Designing a minibinder against 3-dehydroquinate dehydratase

The target was 3-dehydroquinate dehydratase from Bacteroidota: MSTNSLIEPLSTPTPAQPAILILNGPNLVNVGQREAEIYGSTPLVPYLEQLARDTTEATIAIRYSHYEGALIEYLYMAQELGYQAVILNAGGYTHTSVALADTIRAIALPVIEVHISQPVARESYRHTSLIAPYCRGSIAGFGVASYDLAVRAAIQLSR

The starting binder had 63 residues: MKIEVEAKNDVDLSDPKVQEFIKQAKKWIKELVEEGKIKDEVDMKMKDEDGNYLADLIFKIKN

The predicted pose of the binder on its target:
């Protein structure tokens, strides 16, 4: 058992229904909160809670962490418990974390990476995903709806 | 509505597995457009269990 209080346990999947983990890295817990009153940005947390409630074909667990090690522990935990897939938005770790990439490569659990923002800025480090080569899929588009597509794709993997 | 598809990494659009994925993805995208959640384009990469690309595609939504 992990002694790290930063890791929240995941529920055990049942044979009747696949389980999918939506795992969110640094700063994503705050998406939409500061801009919603101006241009109607959707806060990510309530959006994903509603997506989980609306998804009847799978059980959706949702976790957030700013800590690289916690993301790694969640990936291993999801595999150990028999989750069908992980939908991962690694935030800035997408572009910097060899450790996260190595974990995704090492596990058999399919990972679908998602992005909320388009990395169209000129900084070269945002143009490359270190984790994409080891992911089963990568979905980028418009904001929070990337998660909807990823959930649908993850459910199809269970077939 | 019209969904145009562009391949990015020499994805073989004639492959029946790729065509089936495109059909399914268009259905998902249409549903999300009708819900007001997607407006312009979606970039999707998906691999089969053997690591071969089912998609390295941009789906462009046209009215």
């Amino acid at each position: 058992m992990s002694t790290n209080s930063l890791i929240e346990p995941l529920s055990t999947p049942t044979p009747a229904q696949p389980a999918i983990l939506i795992l969110n890295g640094p700063n994503l817990v705050n998406v939409g909160q500061r801009e919603a009153e101006i241009y109607g940005s959707t806060p990510l947390v309530p959006y994903l809670e509603q997506l989980a409630r609306d998804t009847t074909e799978a059980t959706i667990a949702i976790r957030y962490s700013h800590y690289e090690g916690a993301l790694i522990e969640y990936l291993y935990m999801a595999q150990e418990l028999g989750y069908q897939a992980v939908i991962l938005n690694a935030g800035g770790y997408t572009h910097t974390s060899v450790a996260l990439a190595d974990t995704i490569r090492a596990i058999a659990l399919p990972v679908i990476e998602v992005h909320i923002s388009q990395p169209v800025a000129r900084e070269s480090y945002r143009h490359t995903s270190l984790i994409a080569p080891y992911c089963r899929g990568s979905i980028a588009g418009f904001g929070v709806a990337s998660y909807d597509l990823a959930v649908r794709a993850a459910i199809q993997l269970s077939r | 509505m019209k969904i145009e598809v562009e391949a990015k990494n020499d994805v073989d659009l004639s492959d029946p597995k790729v065509q089936e994925f495109i059909k399914q993805a268009k259905k998902w995208i249409k549903e999300l457009v009708e819900e007001g959640k997607i407006k312009d384009e979606v970039d999707m990469k998906m691999k089969d269990e053997d690591g071969n690309y089912l998609a390295d595609l941009i789906f462009k939504i046209k009215n």

The site combined a target strand, G137 to G141, with its flanking loops and a nearby helix bearing D148, L149, R152 and A153. The binder's second strand paired with that target strand and the preceding R136 through backbone hydrogen bonds from positions 43, 45 and 47. Its first helix set W28, E31 and L32 against the target helix.

All structures and shifts in binding here were predicted by a computational model, not measured. Each mutant was made from the running best and compared with it.

The first mutant changed the binder's E to H at position 31 and D to P at position 48. It ranked worse. E31 had formed a salt bridge with target R152, and the backbone of D48 had hydrogen-bonded to target R136. The mutant could not be placed reliably. A mostly neutral histidine could weaken the bridge and proline could distort the loop, but their effects were not separated.

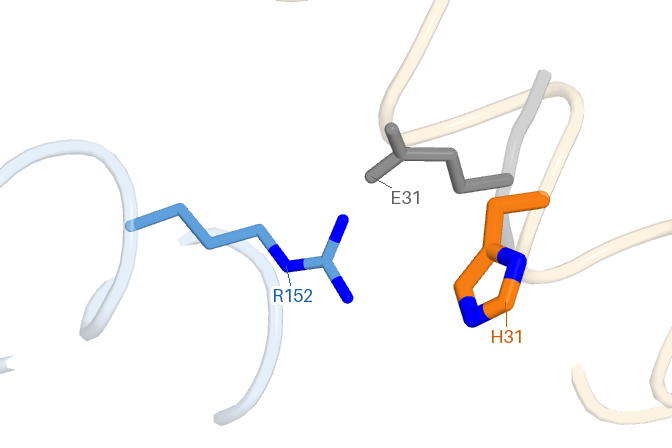
E to H at position 31 near target R152, with the old side chain gray, the new one orange and the target blue. Each close-up shows one of several predicted models, with close polar atoms joined by dashes; the description keeps to bonds found in a majority of the models.

Next came D to Q at position 43 with K to M at position 45, and the design ranked better. Both positions kept their backbone hydrogen bonds, to target A140 and S138 respectively. Where the lysine had rested against S138, methionine also reached G137. An uncharged, flexible chain may lie more comfortably along this strand, though removing the charge at 43 may have helped too. Both changes were carried forward.

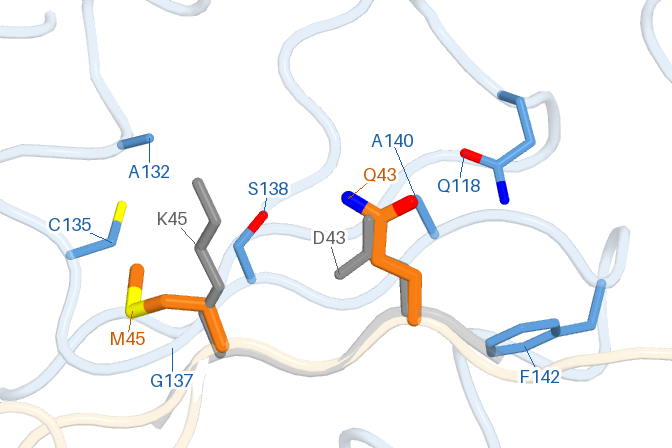
D to Q at position 43 and K to M at position 45, with target G137, S138 and A140.

With Q to F at position 43 and K to D at position 47, the design ranked far worse and had no dependable position on the target. Q43 had paired with target A140. K47 had bonded to target R136 through its backbone, while its side chain donated a hydrogen bond to the backbone of target P133. Aspartate is short and cannot normally donate that bond, a plausible cause, although the phenylalanine may have contributed.

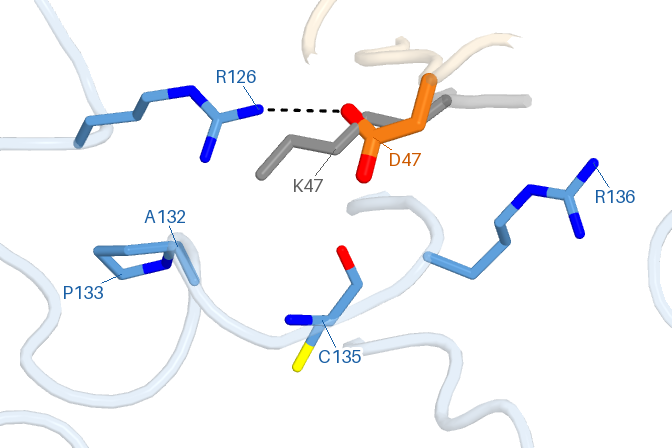
K to D at position 47, with target P133, C135 and R136.

A single change, M to P at position 45, ranked far worse. Methionine had covered target G137 and S138 and paired with the S138 backbone; with proline, no convincing complex emerged. Proline lacks an amide hydrogen and fits poorly within a strand, so it probably broke the pairing.

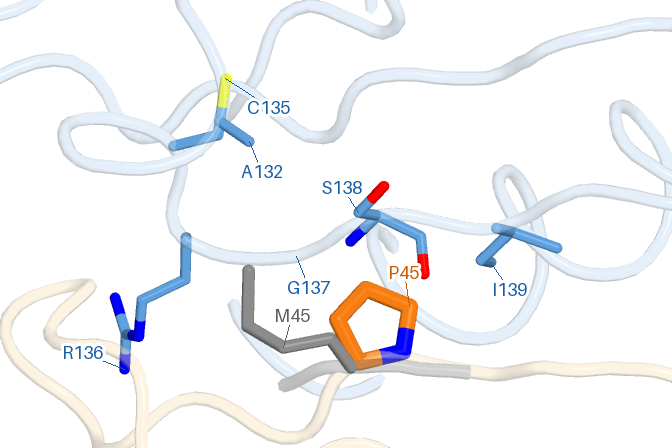
M to P at position 45, laid onto the earlier design's pose beside target G137 and S138.

Combining Q to V at position 43 with M to P at position 45 also ranked far worse. The model could no longer settle the binder on the target, where these positions had paired with A140 and S138. Valine generally suits strands, but it did not rescue the proline.

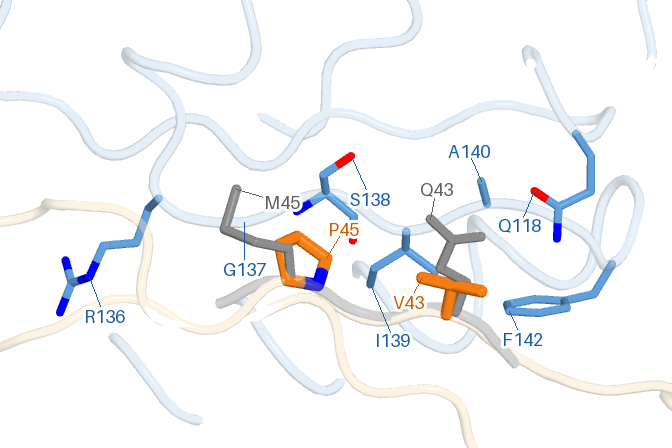
Q to V at position 43 and M to P at position 45, overlaid on the earlier pose with target S138 and A140.

The following mutant changed K to L at position 8 and I to L at position 38. It ranked far better. Position 8 made no lasting target contact in either form. In its loop, I38 had touched target A145 and L149, whereas L38 touched only A145. Elsewhere, binder V42 gained contact with target G141, and binder D56 formed a salt bridge with target R126. Perhaps the binder settled differently, but neither change could be credited alone. Both entered the running best.

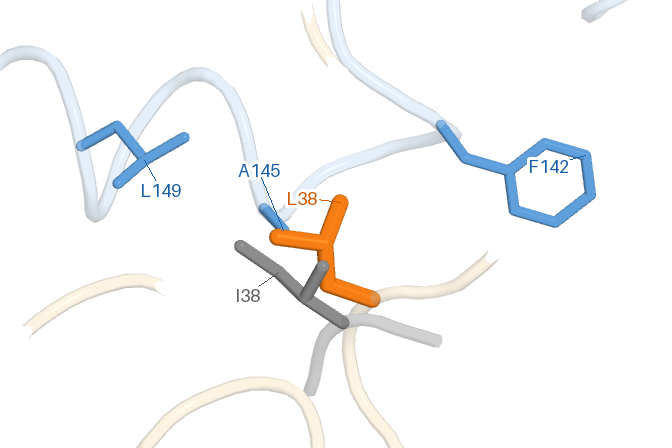
I to L at position 38, with target F142, A145 and L149.

Changing E to Q at position 41 gave a design that ranked better. Glutamate had grazed target R122, G141 and F142, and glutamine grazed just the latter two. Further along the strand, binder M46 gained contact with target L157. A neutral amide may be easier than a charge to shield from water at this edge, though such light contacts explained little. Q41 was kept.

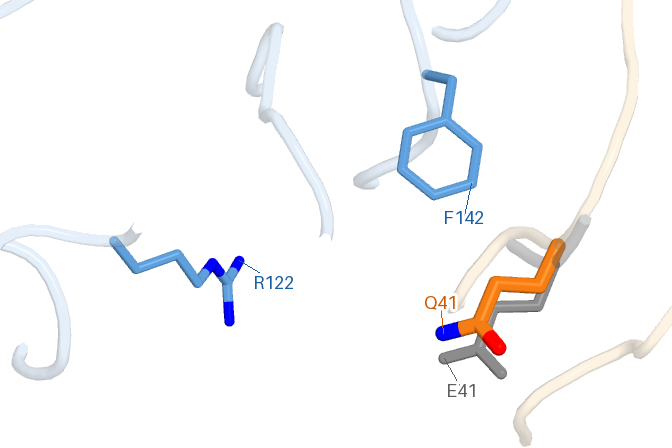
E to Q at position 41, with target R122 and F142.

After K to E at position 17, the design ranked about the same. Neither side chain engaged the target steadily from this part of the helix, which probably explained why reversing the charge was tolerated. Binder M46 picked up contact with target G137, but the running best stayed as it was.

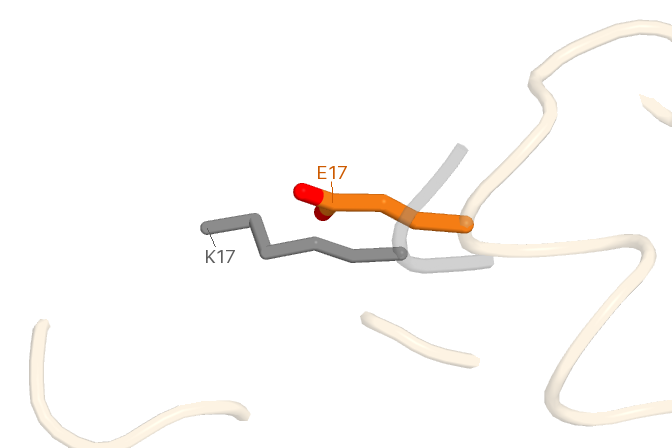
K to E at position 17, with no target residue close enough to draw.

L to Y at position 13, together with I to L at position 58, likewise ranked about level. Neither position had a persistent target contact before or after. Elsewhere, binder E35 gained a salt bridge to target R152 and K47 added contacts with target C135 and R136, while W28 lost target L149. The exchange brought no clear benefit, and neither change was kept.

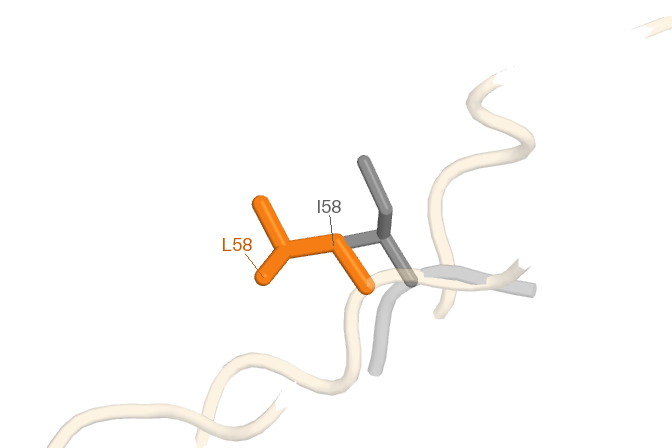
I to L at position 58, with no target residue within drawing range.

The next mutant carried L to Y at position 32 and M to Y at position 44, and it ranked far worse. L32 had lain against target D148 and L149, and M44 against target I139 and L149. The tyrosines yielded no trustworthy arrangement. Since the original side chains converged on L149, the space may have been too tight or too nonpolar for one or both bulky, hydroxyl-bearing rings.

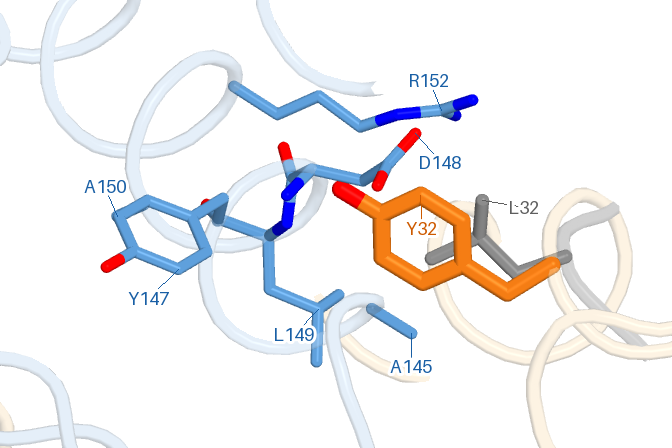
L to Y at position 32, placed on the earlier pose beside target D148, L149 and R152.

Q to K at position 43 with K to I at position 47 ranked far worse. These positions had bonded to target A140, R136 and P133, and the mutant's placement was too uncertain to describe new contacts. Isoleucine could not supply the side-chain bond to P133, which may have mattered, but the new charge at 43 remained another suspect.

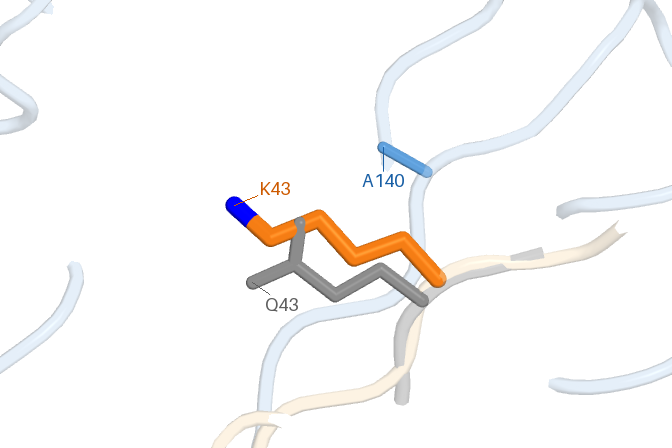
Q to K at position 43, with target A140.

Then came Q to F at position 41 and M to E at position 45. This pair ranked worse. F41 skimmed more of the target, adding Q118, P119 and A140, without making firm contact. E45 kept the backbone bond to target S138 and gained a salt bridge with target R126, but lost methionine's packing against G137 and S138. An exposed salt bridge may have been poor compensation for that fit.

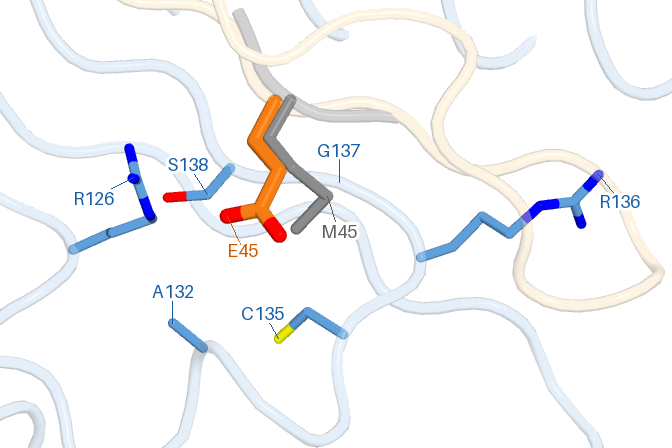
M to E at position 45, with target R126, G137 and S138.

A mutant with M to N at position 45 and E to K at position 49 ranked far worse. Asparagine held on to target S138 but lost G137, while position 49 only brushed target R136 either way. Binder K47 gained hydrogen bonds to the target backbone at A132 and C135, yet M44 lost target L149 and M46 lost target A153. The lost nonpolar packing may have outweighed the added bonds.

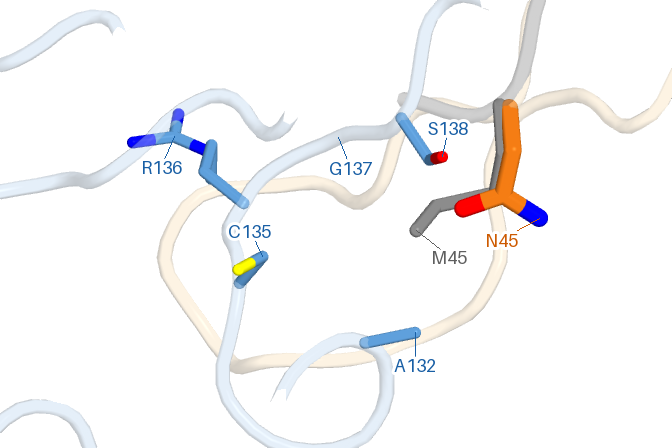
M to N at position 45, with target G137 and S138.

On its own, K to F at position 47 ranked far worse. Lysine had linked the binder to target P133 and R136, and phenylalanine left the complex poorly defined. This isolated position 47. In keeping with the aspartate and isoleucine mutants, it suggested that the target's backbone carbonyls here favored a long, positively charged hydrogen-bond donor.

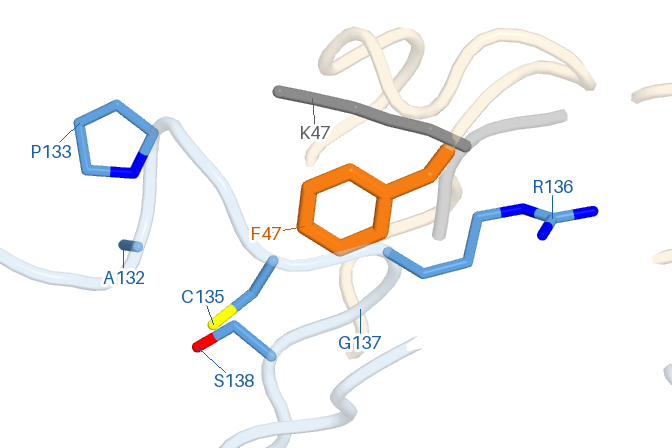
K to F at position 47, superimposed on the earlier pose with target P133 and R136.

Another lone change, M to H at position 45, ranked far worse as well. Histidine retained the backbone bond and packing with target S138 but lost G137. Binder M46 picked up G137 while losing target L157, and M44 lost target L149. Backbone pairing was evidently not enough: the side chain at 45 seemed to influence how its neighbors sat.

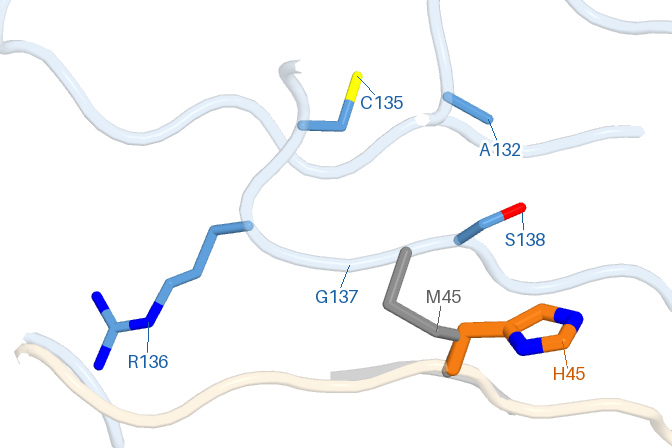
M to H at position 45, with target G137 and S138.

When M to F at position 45 was joined by D to N at position 48, the design ranked far worse. Phenylalanine kept methionine's contacts and added target A132, but N48 lost the backbone hydrogen bond to target R136. Binder V42, M44 and M46 also lost target G141, L149 and A153, respectively. Either change might have shifted the strand, so that a local gain came with losses along its length.

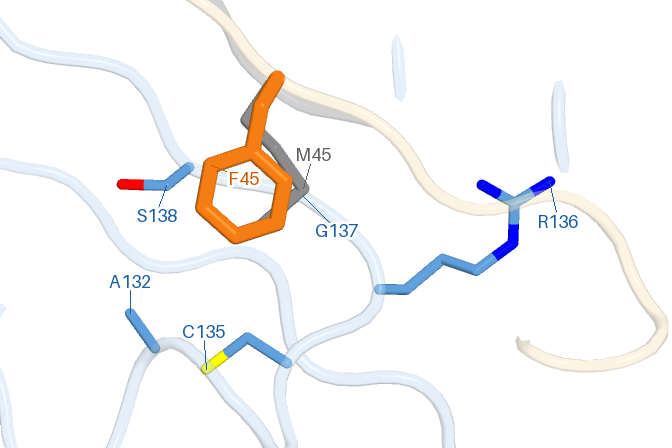
M to F at position 45, with target A132, G137 and S138.

Tested alone, I to L at position 58 ranked about the same and was not kept. This position on the third strand made no regular target contact with either residue, consistent with a mild swap outside the interface.

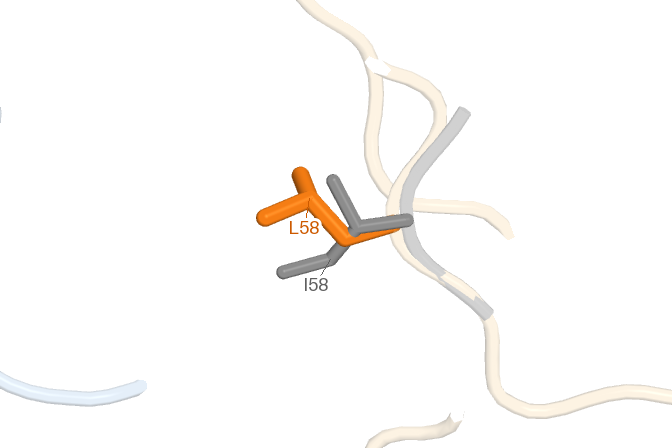
I to L at position 58, with no target residue near enough to show.

K to R at position 37 with Q to I at position 41 ranked far worse. Arginine preserved the salt bridge to target D148 and added a hydrogen bond and packing with target Y47. I41, like glutamine, made only glancing contacts. Binder M46 gained target G137, but V42 lost target G141 and M44 lost target L149. Looser strand packing was again a plausible cause, though it could not be assigned to either change.

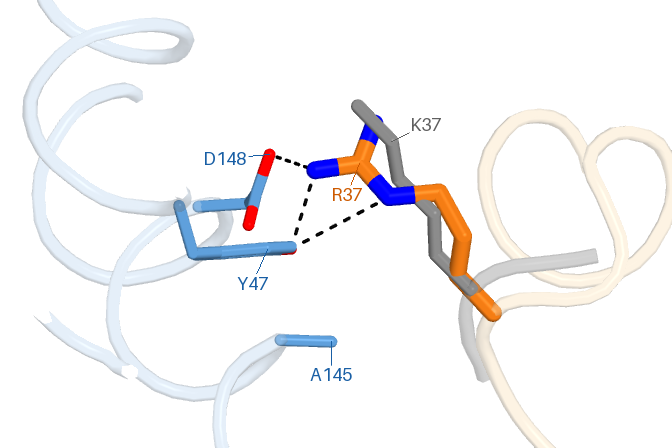
K to R at position 37, with target Y47, A145 and D148.

The best design overall was the one that introduced Q41, and it ranked far better than the start. It carried K to L at position 8, I to L at position 38, E to Q at position 41, D to Q at position 43 and K to M at position 45.

Its sequence was: MKIEVEALNDVDLSDPKVQEFIKQAKKWIKELVEEGKLKDQVQMMMKDEDGNYLADLIFKIKN

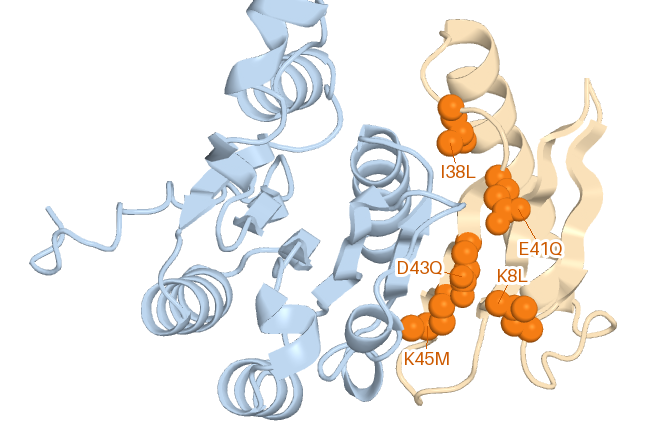
The final complex, with the target pale blue, the binder pale orange and side chains that differ from the start as orange spheres.

The predictions favored a binder strand whose backbone at 43, 45 and 47 paired with target A140, S138 and R136. Along it, they preferred flexible, nonpolar methionine at 45, lysine at 47 to reach the target P133 backbone, and neutral glutamine at 41. Glutamine at 43 and the leucines at 8 and 38 improved the design only as parts of paired changes. Nonpolar W28, L32, L38, V42, M44 and M46 covered the target surface around I139, A145, L149 and A153, flanked by salt bridges from binder E31 and K37 to target R152 and D148.

The predictions disfavored proline or histidine at 45 and phenylalanine at 47, and, less directly, the other replacements tried for M45 and K47 and the paired tyrosines at 32 and 44. New contacts did not improve predicted binding when the strand's packing loosened, and every mutant seen to lose the contact between binder M44 and target L149 ranked far worse.